Engineer: The target is a head decoration protein from unclassified Anaerocolumna, possibly just one domain of it.

Target sequence: MAEVLFHKESEFTPDSLIVSTKIGLITKGAKLAPKQGILKRGSLIGKAADSLYYLTGTKVSDVPTGVTGVLTDDTDTGEATATDPVVTTQYITGDFNRDALYVHETVNLEDYEDELRKLGIFMQNTIN

Starting minibinder: SNYRVLSEREVEELMREYRRNGITLEDVILGFENNLELLEEEPEEFPPRIYRNQLAQMEAFRRFRRRVRGQ

Co-folded model of the target and the binder:
Amino acid sequence: MAEVLFHKESEFTPDSLIVSTKIGLITKGAKLAPKQGILKRGSLIGKAADSLYYLTGTKVSDVPTGVTGVLTDDTDTGEATATDPVVTTQYITGDFNRDALYVHETVNLEDYEDELRKLGIFMQNTIN
Amino acid sequence: SNYRVLSEREVEELMREYRRNGITLEDVILGFENNLELLEEEPEEFPPRIYRNQLAQMEAFRRFRRRVRGQ
Repeated sequence: MAEVLFHKESEFTPDSLIVSTKIGLITKGAKLAPKQGILKRGSLIGKAADSLYYLTGTKVSDVPTGVTGVLTDDTDTGEATATDPVVTTQYITGDFNRDALYVHETVNLEDYEDELRKLGIFMQNTIN
Repeated sequence: SNYRVLSEREVEELMREYRRNGITLEDVILGFENNLELLEEEPEEFPPRIYRNQLAQMEAFRRFRRRVRGQ
């Protein structure tokens, strides 16, 4: 099946993030905090009190970061010495493959499902 | 494109798929409402046509809701 979606552009694999574009995809900018390493396409991200974006579940001043959207592209935020935020984009609505979504290792993806639905972000099973 | 409005048949087909995953018609309508609110708060972040599309899509799902309740 073609990896090109109805609007364009990211390459997909068979385990691709986007299940369907029937309700559409909307993107919004996101400024990622440095020092988070390489965040994968499909990472849930959210805005912390410092107005920067983190992988969902990351503690910022002891508060786990919530969710605002789904990271559109693999993004290298750098390692411990990185100082500059990285501008990227997030999907704020859409239908996504549950198996291609990621959160911080200290939290569970399933705990965010109700919050995601309120945002218009729907986790789907792609098999059967 | 992802900016077209689904027909009533397409809405019905999508909702059958969504219900298998526990997604209700109300969930979808609330998702559009959330998007519209965000677009109104940050209009410079989005092309103007997205607001019109989201409103029209929400209306399509609301029409479907009325028909299934009125039948």

Analyst: The structures and binding effects here are all predictions, and they may be mistaken.

Engineer: What does Leu6Tyr do, in the loop near the binder's N terminus?

Analyst: It is predicted to diminish binding sharply. Leu6 rests against the target's Lys22, whereas the tyrosine mutant has no reliable placement on the target. The larger ring may not fit there, but without a trustworthy pose that is a guess.

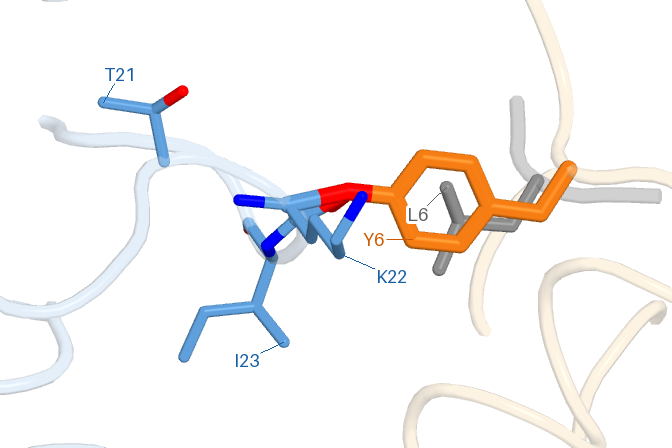
Leu6Tyr near target Thr21, Lys22 and Ile23, with the old side chain gray, the new one orange and target residues blue. These views use one predicted model apiece and draw its polar contacts as dashes; some don't hold up in repeat predictions, and the text doesn't count them.

Engineer: And Arg49Glu, in helix 3?

Analyst: Computed binding is about the same. Neither side chain keeps up a contact with the target, which probably explains why reversing the charge matters so little. The parent sequence stays as it is.

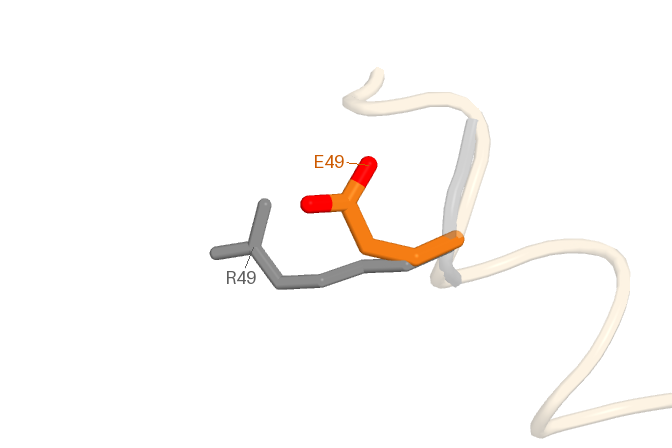
Arg49Glu, with no target residue near enough to be drawn.

Engineer: How about Asn2Asp, at the start of the chain?

Analyst: The mutant ranks about level with the parent sequence and is not kept. Asn2 lies against the target's Gly24, and aspartate gives that up without finding another partner. That contact seems to contribute little.

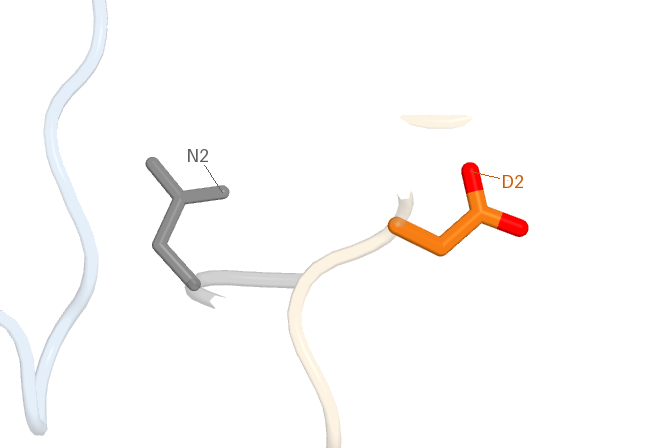
Asn2Asp, with the old binder overlaid on the mutant's pose and no target residue within drawing range.

Engineer: What happens with Ile50Leu, in helix 3?

Analyst: Predicted affinity increases, and this becomes the parent sequence. Both side chains meet the target's Ile26, so the hydrophobic pairing survives, and farther along the helix the binder's Phe61 gains contact with target Ile23. Leucine branches farther from the backbone and generally suits helices better than isoleucine, so it may help seat the whole helix.

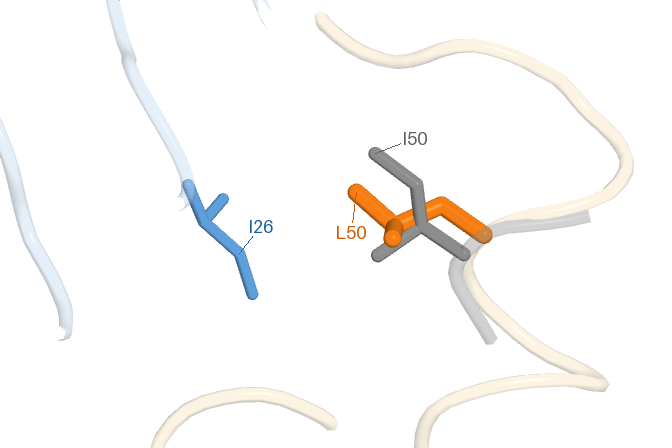
Ile50Leu beside the target's Ile26.

Engineer: What about Leu14Phe, in helix 1?

Analyst: This mutant is predicted to bind much worse. Phenylalanine touches the same target residues as leucine, Lys22 and Ile23. Elsewhere, binder Leu6 gains contact with target Lys22 and binder Tyr18 with target Gln124, while the binder's Phe61 loses Ile23. The rigid ring may crowd the packing around Ile23, though the contacts hardly explain so large a drop.

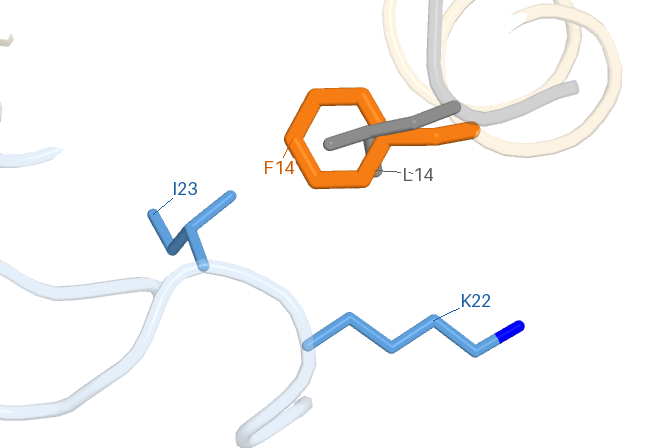
Leu14Phe with target Lys22 and Ile23.

Engineer: How does Gly31Ala fare, in helix 2?

Analyst: It is predicted to boost binding, so it joins Leu50 in the parent sequence. Gly31 only grazes the target's Lys118, Leu119 and Gly120, and alanine extends that light touch to Arg117 and Phe122. Binder Asn21 also settles against target Gln124, while binder Asn34 loses target Leu119. A methyl group plausibly fills a small gap, and alanine usually steadies a helix compared with glycine.

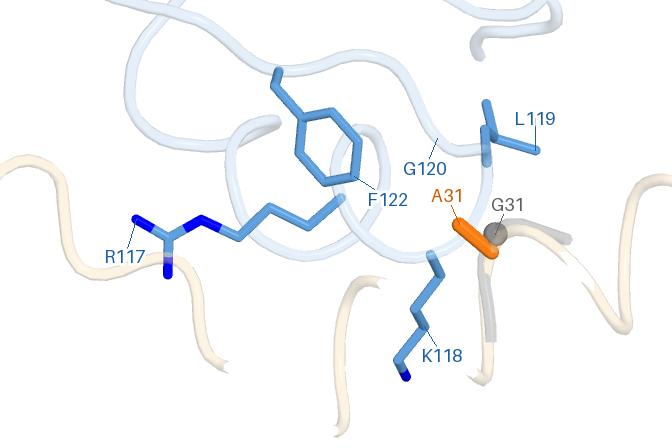
Gly31Ala facing target Arg117, Lys118, Leu119, Gly120 and Phe122.

Engineer: And Tyr18His, in helix 1?

Analyst: Computed binding goes down steeply. Tyr18 hydrogen-bonds to the target's Asp95 and lies against Asp95, Phe122 and Gln124. Histidine still bonds to Asp95 and touches Phe122, and it trades packing against Gln124 for a hydrogen bond. Hydrogen bonding alone therefore seems insufficient, and the smaller, more polar ring probably covers this patch less well.

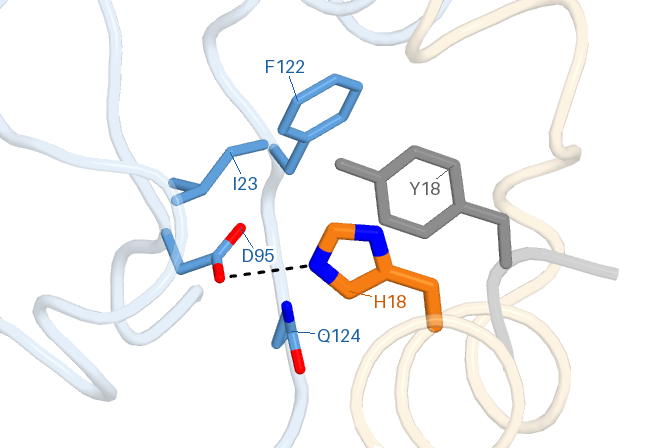
Tyr18His among target Ile23, Asp95, Phe122 and Gln124.

Engineer: What does its neighbor do, with Glu17Ala?

Analyst: Predicted affinity is essentially unchanged. Alanine removes Glu17's salt bridge to the target's Lys22, and the binder's Leu14 loses touch with that lysine too. Surface salt bridges often yield little because water competes for both charges, which may be the case here. The parent sequence retains glutamate.

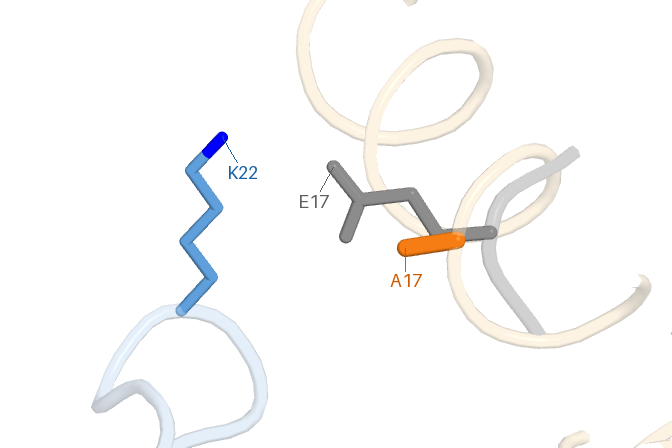
Glu17Ala next to the target's Lys22.

Engineer: What if helix 2 takes Ala31Asp?

Analyst: The mutant ranks far lower. Alanine sits lightly against the target stretch from Arg117 to Gly120 and against Phe122, but with aspartate the complex has no dependable pose. Despite the basic residues nearby, a carboxylate would probably be shielded from water beside backbone and nonpolar groups, which is costly.

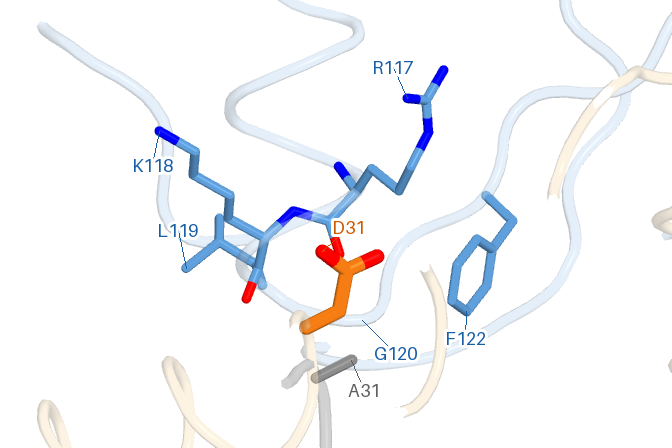
Ala31Asp with target Arg117, Lys118, Leu119, Gly120 and Phe122.

Engineer: And Ala31Leu at the same position?

Analyst: It is predicted to bind worse, though the drop is smaller than with aspartate. Leucine presses against the target's Gly120 and Phe122. Binder Asp27 and Val28 gain contact with target Arg117 and Phe122 respectively, and binder Asn34 bonds to the backbone of target Lys118. In helix 1, however, Leu14 loses target Ile23, and Asn21 loses its backbone hydrogen bond with Arg117 and its packing against Gln124. The extra bulk seems to improve the local fit at the neighboring helix's expense.

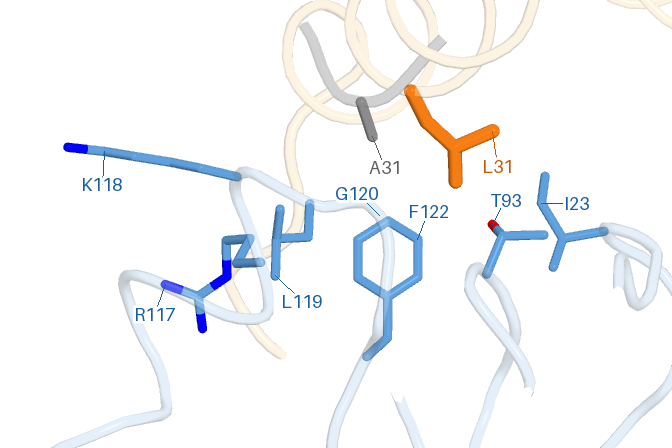
Ala31Leu amid target Ile23, Thr93, Arg117, Lys118, Leu119, Gly120 and Phe122.

Engineer: Back in helix 1, what comes of Tyr18Ser?

Analyst: Predicted affinity decreases greatly. Serine merely brushes the target's Gln124, giving up tyrosine's hydrogen bond to Asp95 and its cover over Phe122. The binder's Glu13 replaces Glu17 as the partner of target Lys22, and Asp27 and Ala31 gain contact with target Arg117 and Phe122, but Asn35 loses target Thr93 and Phe61 loses Ile23. Together with histidine, this suggests the site needs tyrosine's reach and broad ring.

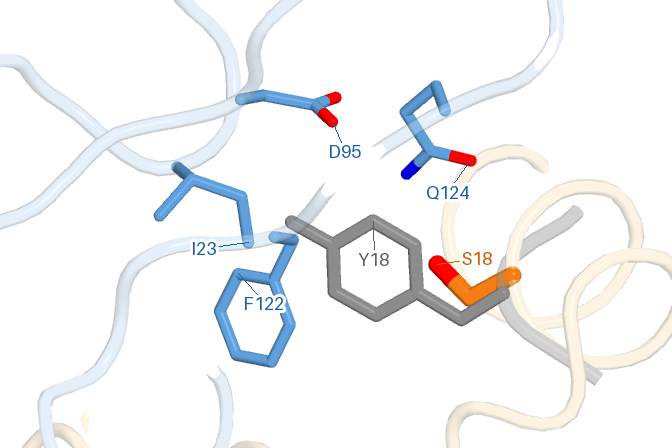
Tyr18Ser with target Ile23, Asp95, Phe122 and Gln124.

Engineer: How about Gly22Ala, in the loop between helices 1 and 2?

Analyst: This mutation is predicted to diminish binding severely. The backbone of Gly22 hydrogen-bonds to the target's Arg117, whereas alanine only skims that residue and the pose shifts. Binder Asn21 loses its own backbone bond to Arg117, binder Asn35 lets go of Thr93, and binder Phe61 leaves Ile23. Glycine can adopt backbone angles that strain other residues, and this turn probably needs them to present its backbone to the arginine.

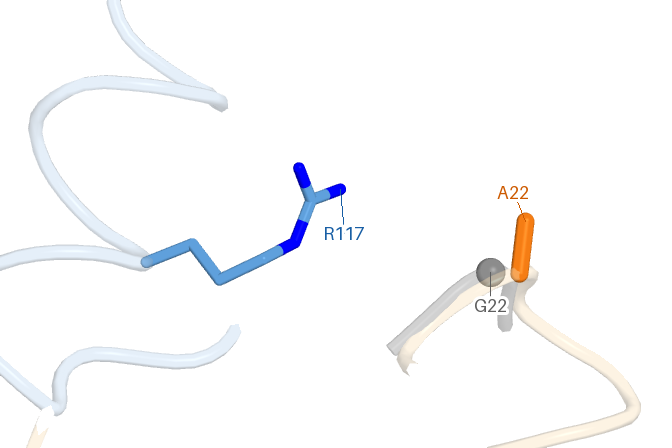
Gly22Ala beside the target's Arg117.

Engineer: What does Asn35Thr do, in helix 2?

Analyst: Computed binding goes up, and the mutation enters the parent sequence alongside Leu50 and Ala31. Asparagine's hydrogen bond to the target's Thr93 gives way to glancing contacts with Ile26, Thr93 and Leu119. Binder Asn34 now bonds to the backbone of target Lys118, binder Glu45 makes a backbone-to-backbone hydrogen bond with target Ala2, and binder Phe46 also reaches Ala2. The benefit may come from these neighboring adjustments more than from threonine's own contacts.

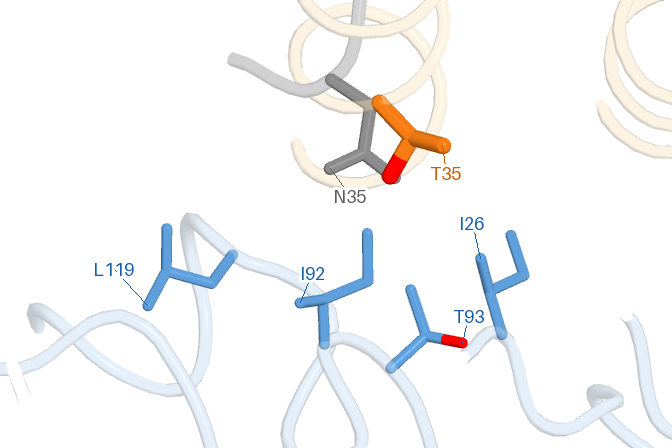
Asn35Thr near target Ile26, Ile92, Thr93 and Leu119.

Engineer: With Thr35 in place, what does Ala31Asp do?

Analyst: It is again predicted to bind much worse. The binder adopts a different pose, with Asp31 touching and hydrogen-bonding to the target's Tyr91 instead of facing the patch around Gly120. That fits the idea that the original site cannot accommodate a carboxylate.

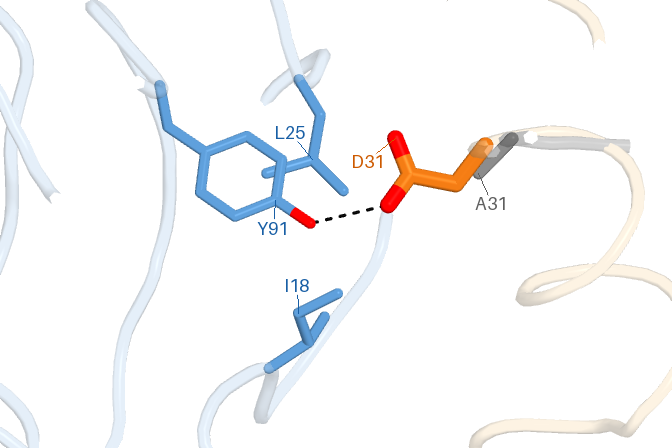
Ala31Asp with target Ile18, Leu25 and Tyr91, the old binder overlaid on the mutant's pose.

Engineer: And Asn2Asp on this parent sequence?

Analyst: Computed binding hardly moves, so Asn2 stays. Here it just brushes the target's Phe6, and aspartate has no lasting partner. The binder's Glu45 and Phe46 lose target Ala2, and Leu50 loses target Val4. These contacts with the target's N terminus thus look dispensable, which cautions against crediting them for threonine's gain.

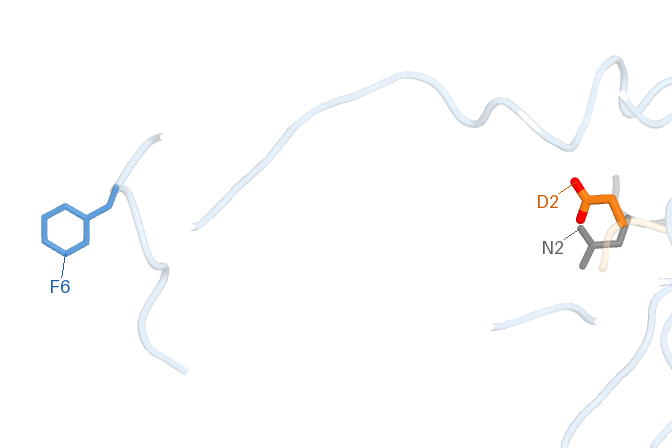
Asn2Asp near the target's Phe6.

Engineer: What about Phe46Leu, in the loop before helix 3?

Analyst: The mutant ranks lower. Phe46 spreads across the target's Ala2, Ile26, Lys28 and Ile92, while leucine holds on to none of them. Being hydrophobic is apparently not enough, and the ring's length and flat face are probably what let it span this surface.

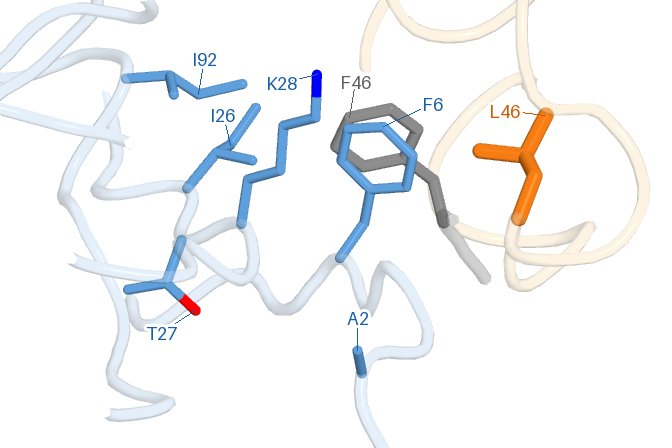
Phe46Leu with target Ala2, Phe6, Ile26, Thr27, Lys28 and Ile92.

Engineer: And Thr35Arg, in helix 2?

Analyst: Predicted affinity stays about level, and threonine is retained. Arginine replaces threonine's light contacts by lying against the target's Thr93 and hydrogen-bonding to it and to the backbone of Leu119. Those bonds may only offset the cost of fixing a long, charged side chain in place. Since asparagine also bonds to Thr93, that bond does not explain how the three residues rank.

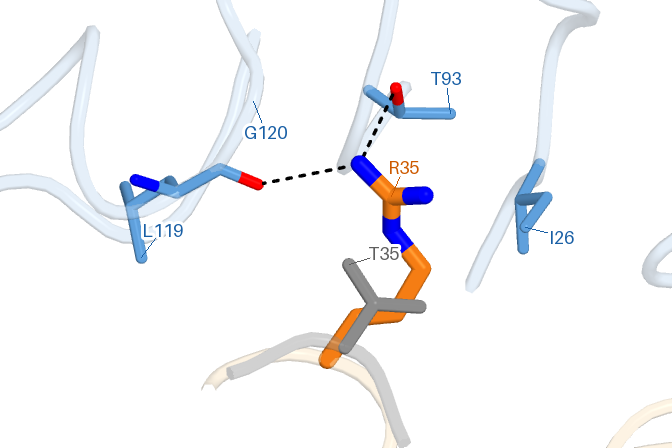
Thr35Arg with target Ile26, Thr93, Leu119 and Gly120.

Engineer: Which design comes out best overall?

Analyst: The one carrying Ile50Leu, Gly31Ala and Asn35Thr. It ranks far higher than the starting design, and its interface is predicted with confidence.

Final sequence: SNYRVLSEREVEELMREYRRNGITLEDVILAFENTLELLEEEPEEFPPRLYRNQLAQMEAFRRFRRRVRGQ

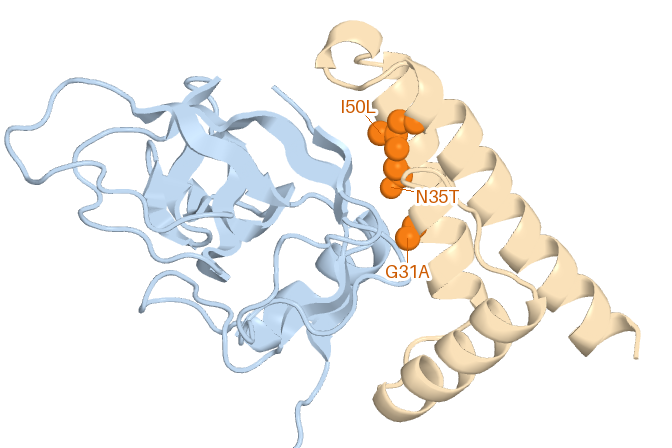
The final complex, with the target pale blue, the binder pale orange and the side chains that differ from the start as orange spheres.

Engineer: So what does this target want from a binder?

Analyst: The predictions favor a close fit around the target's Asp95, Arg117 and Phe122. On the binder, that means tyrosine at 18, with both its ring and its bond to Asp95, and glycine at 22, whose backbone joins that of Asn21 in holding Arg117. Position 31 does best with a small nonpolar side chain, as alanine outranks glycine, leucine and aspartate.

Around the target's Ile26, they favor an aromatic ring at binder position 46 and leucine at 50. Near target Lys22 and Ile23, leucine is preferred at binder positions 6 and 14. Position 35 accepts threonine or arginine, while the substitutions at 2, 17 and 49 make little difference.

The changes to avoid are the bulkier rings at 6 and 14, smaller side chains at 18 and 46, replacing Gly22, and bulk or negative charge at 31. Added hydrogen bonds do not reliably raise predicted affinity here, and matching each side chain's size and shape to its site appears to matter more.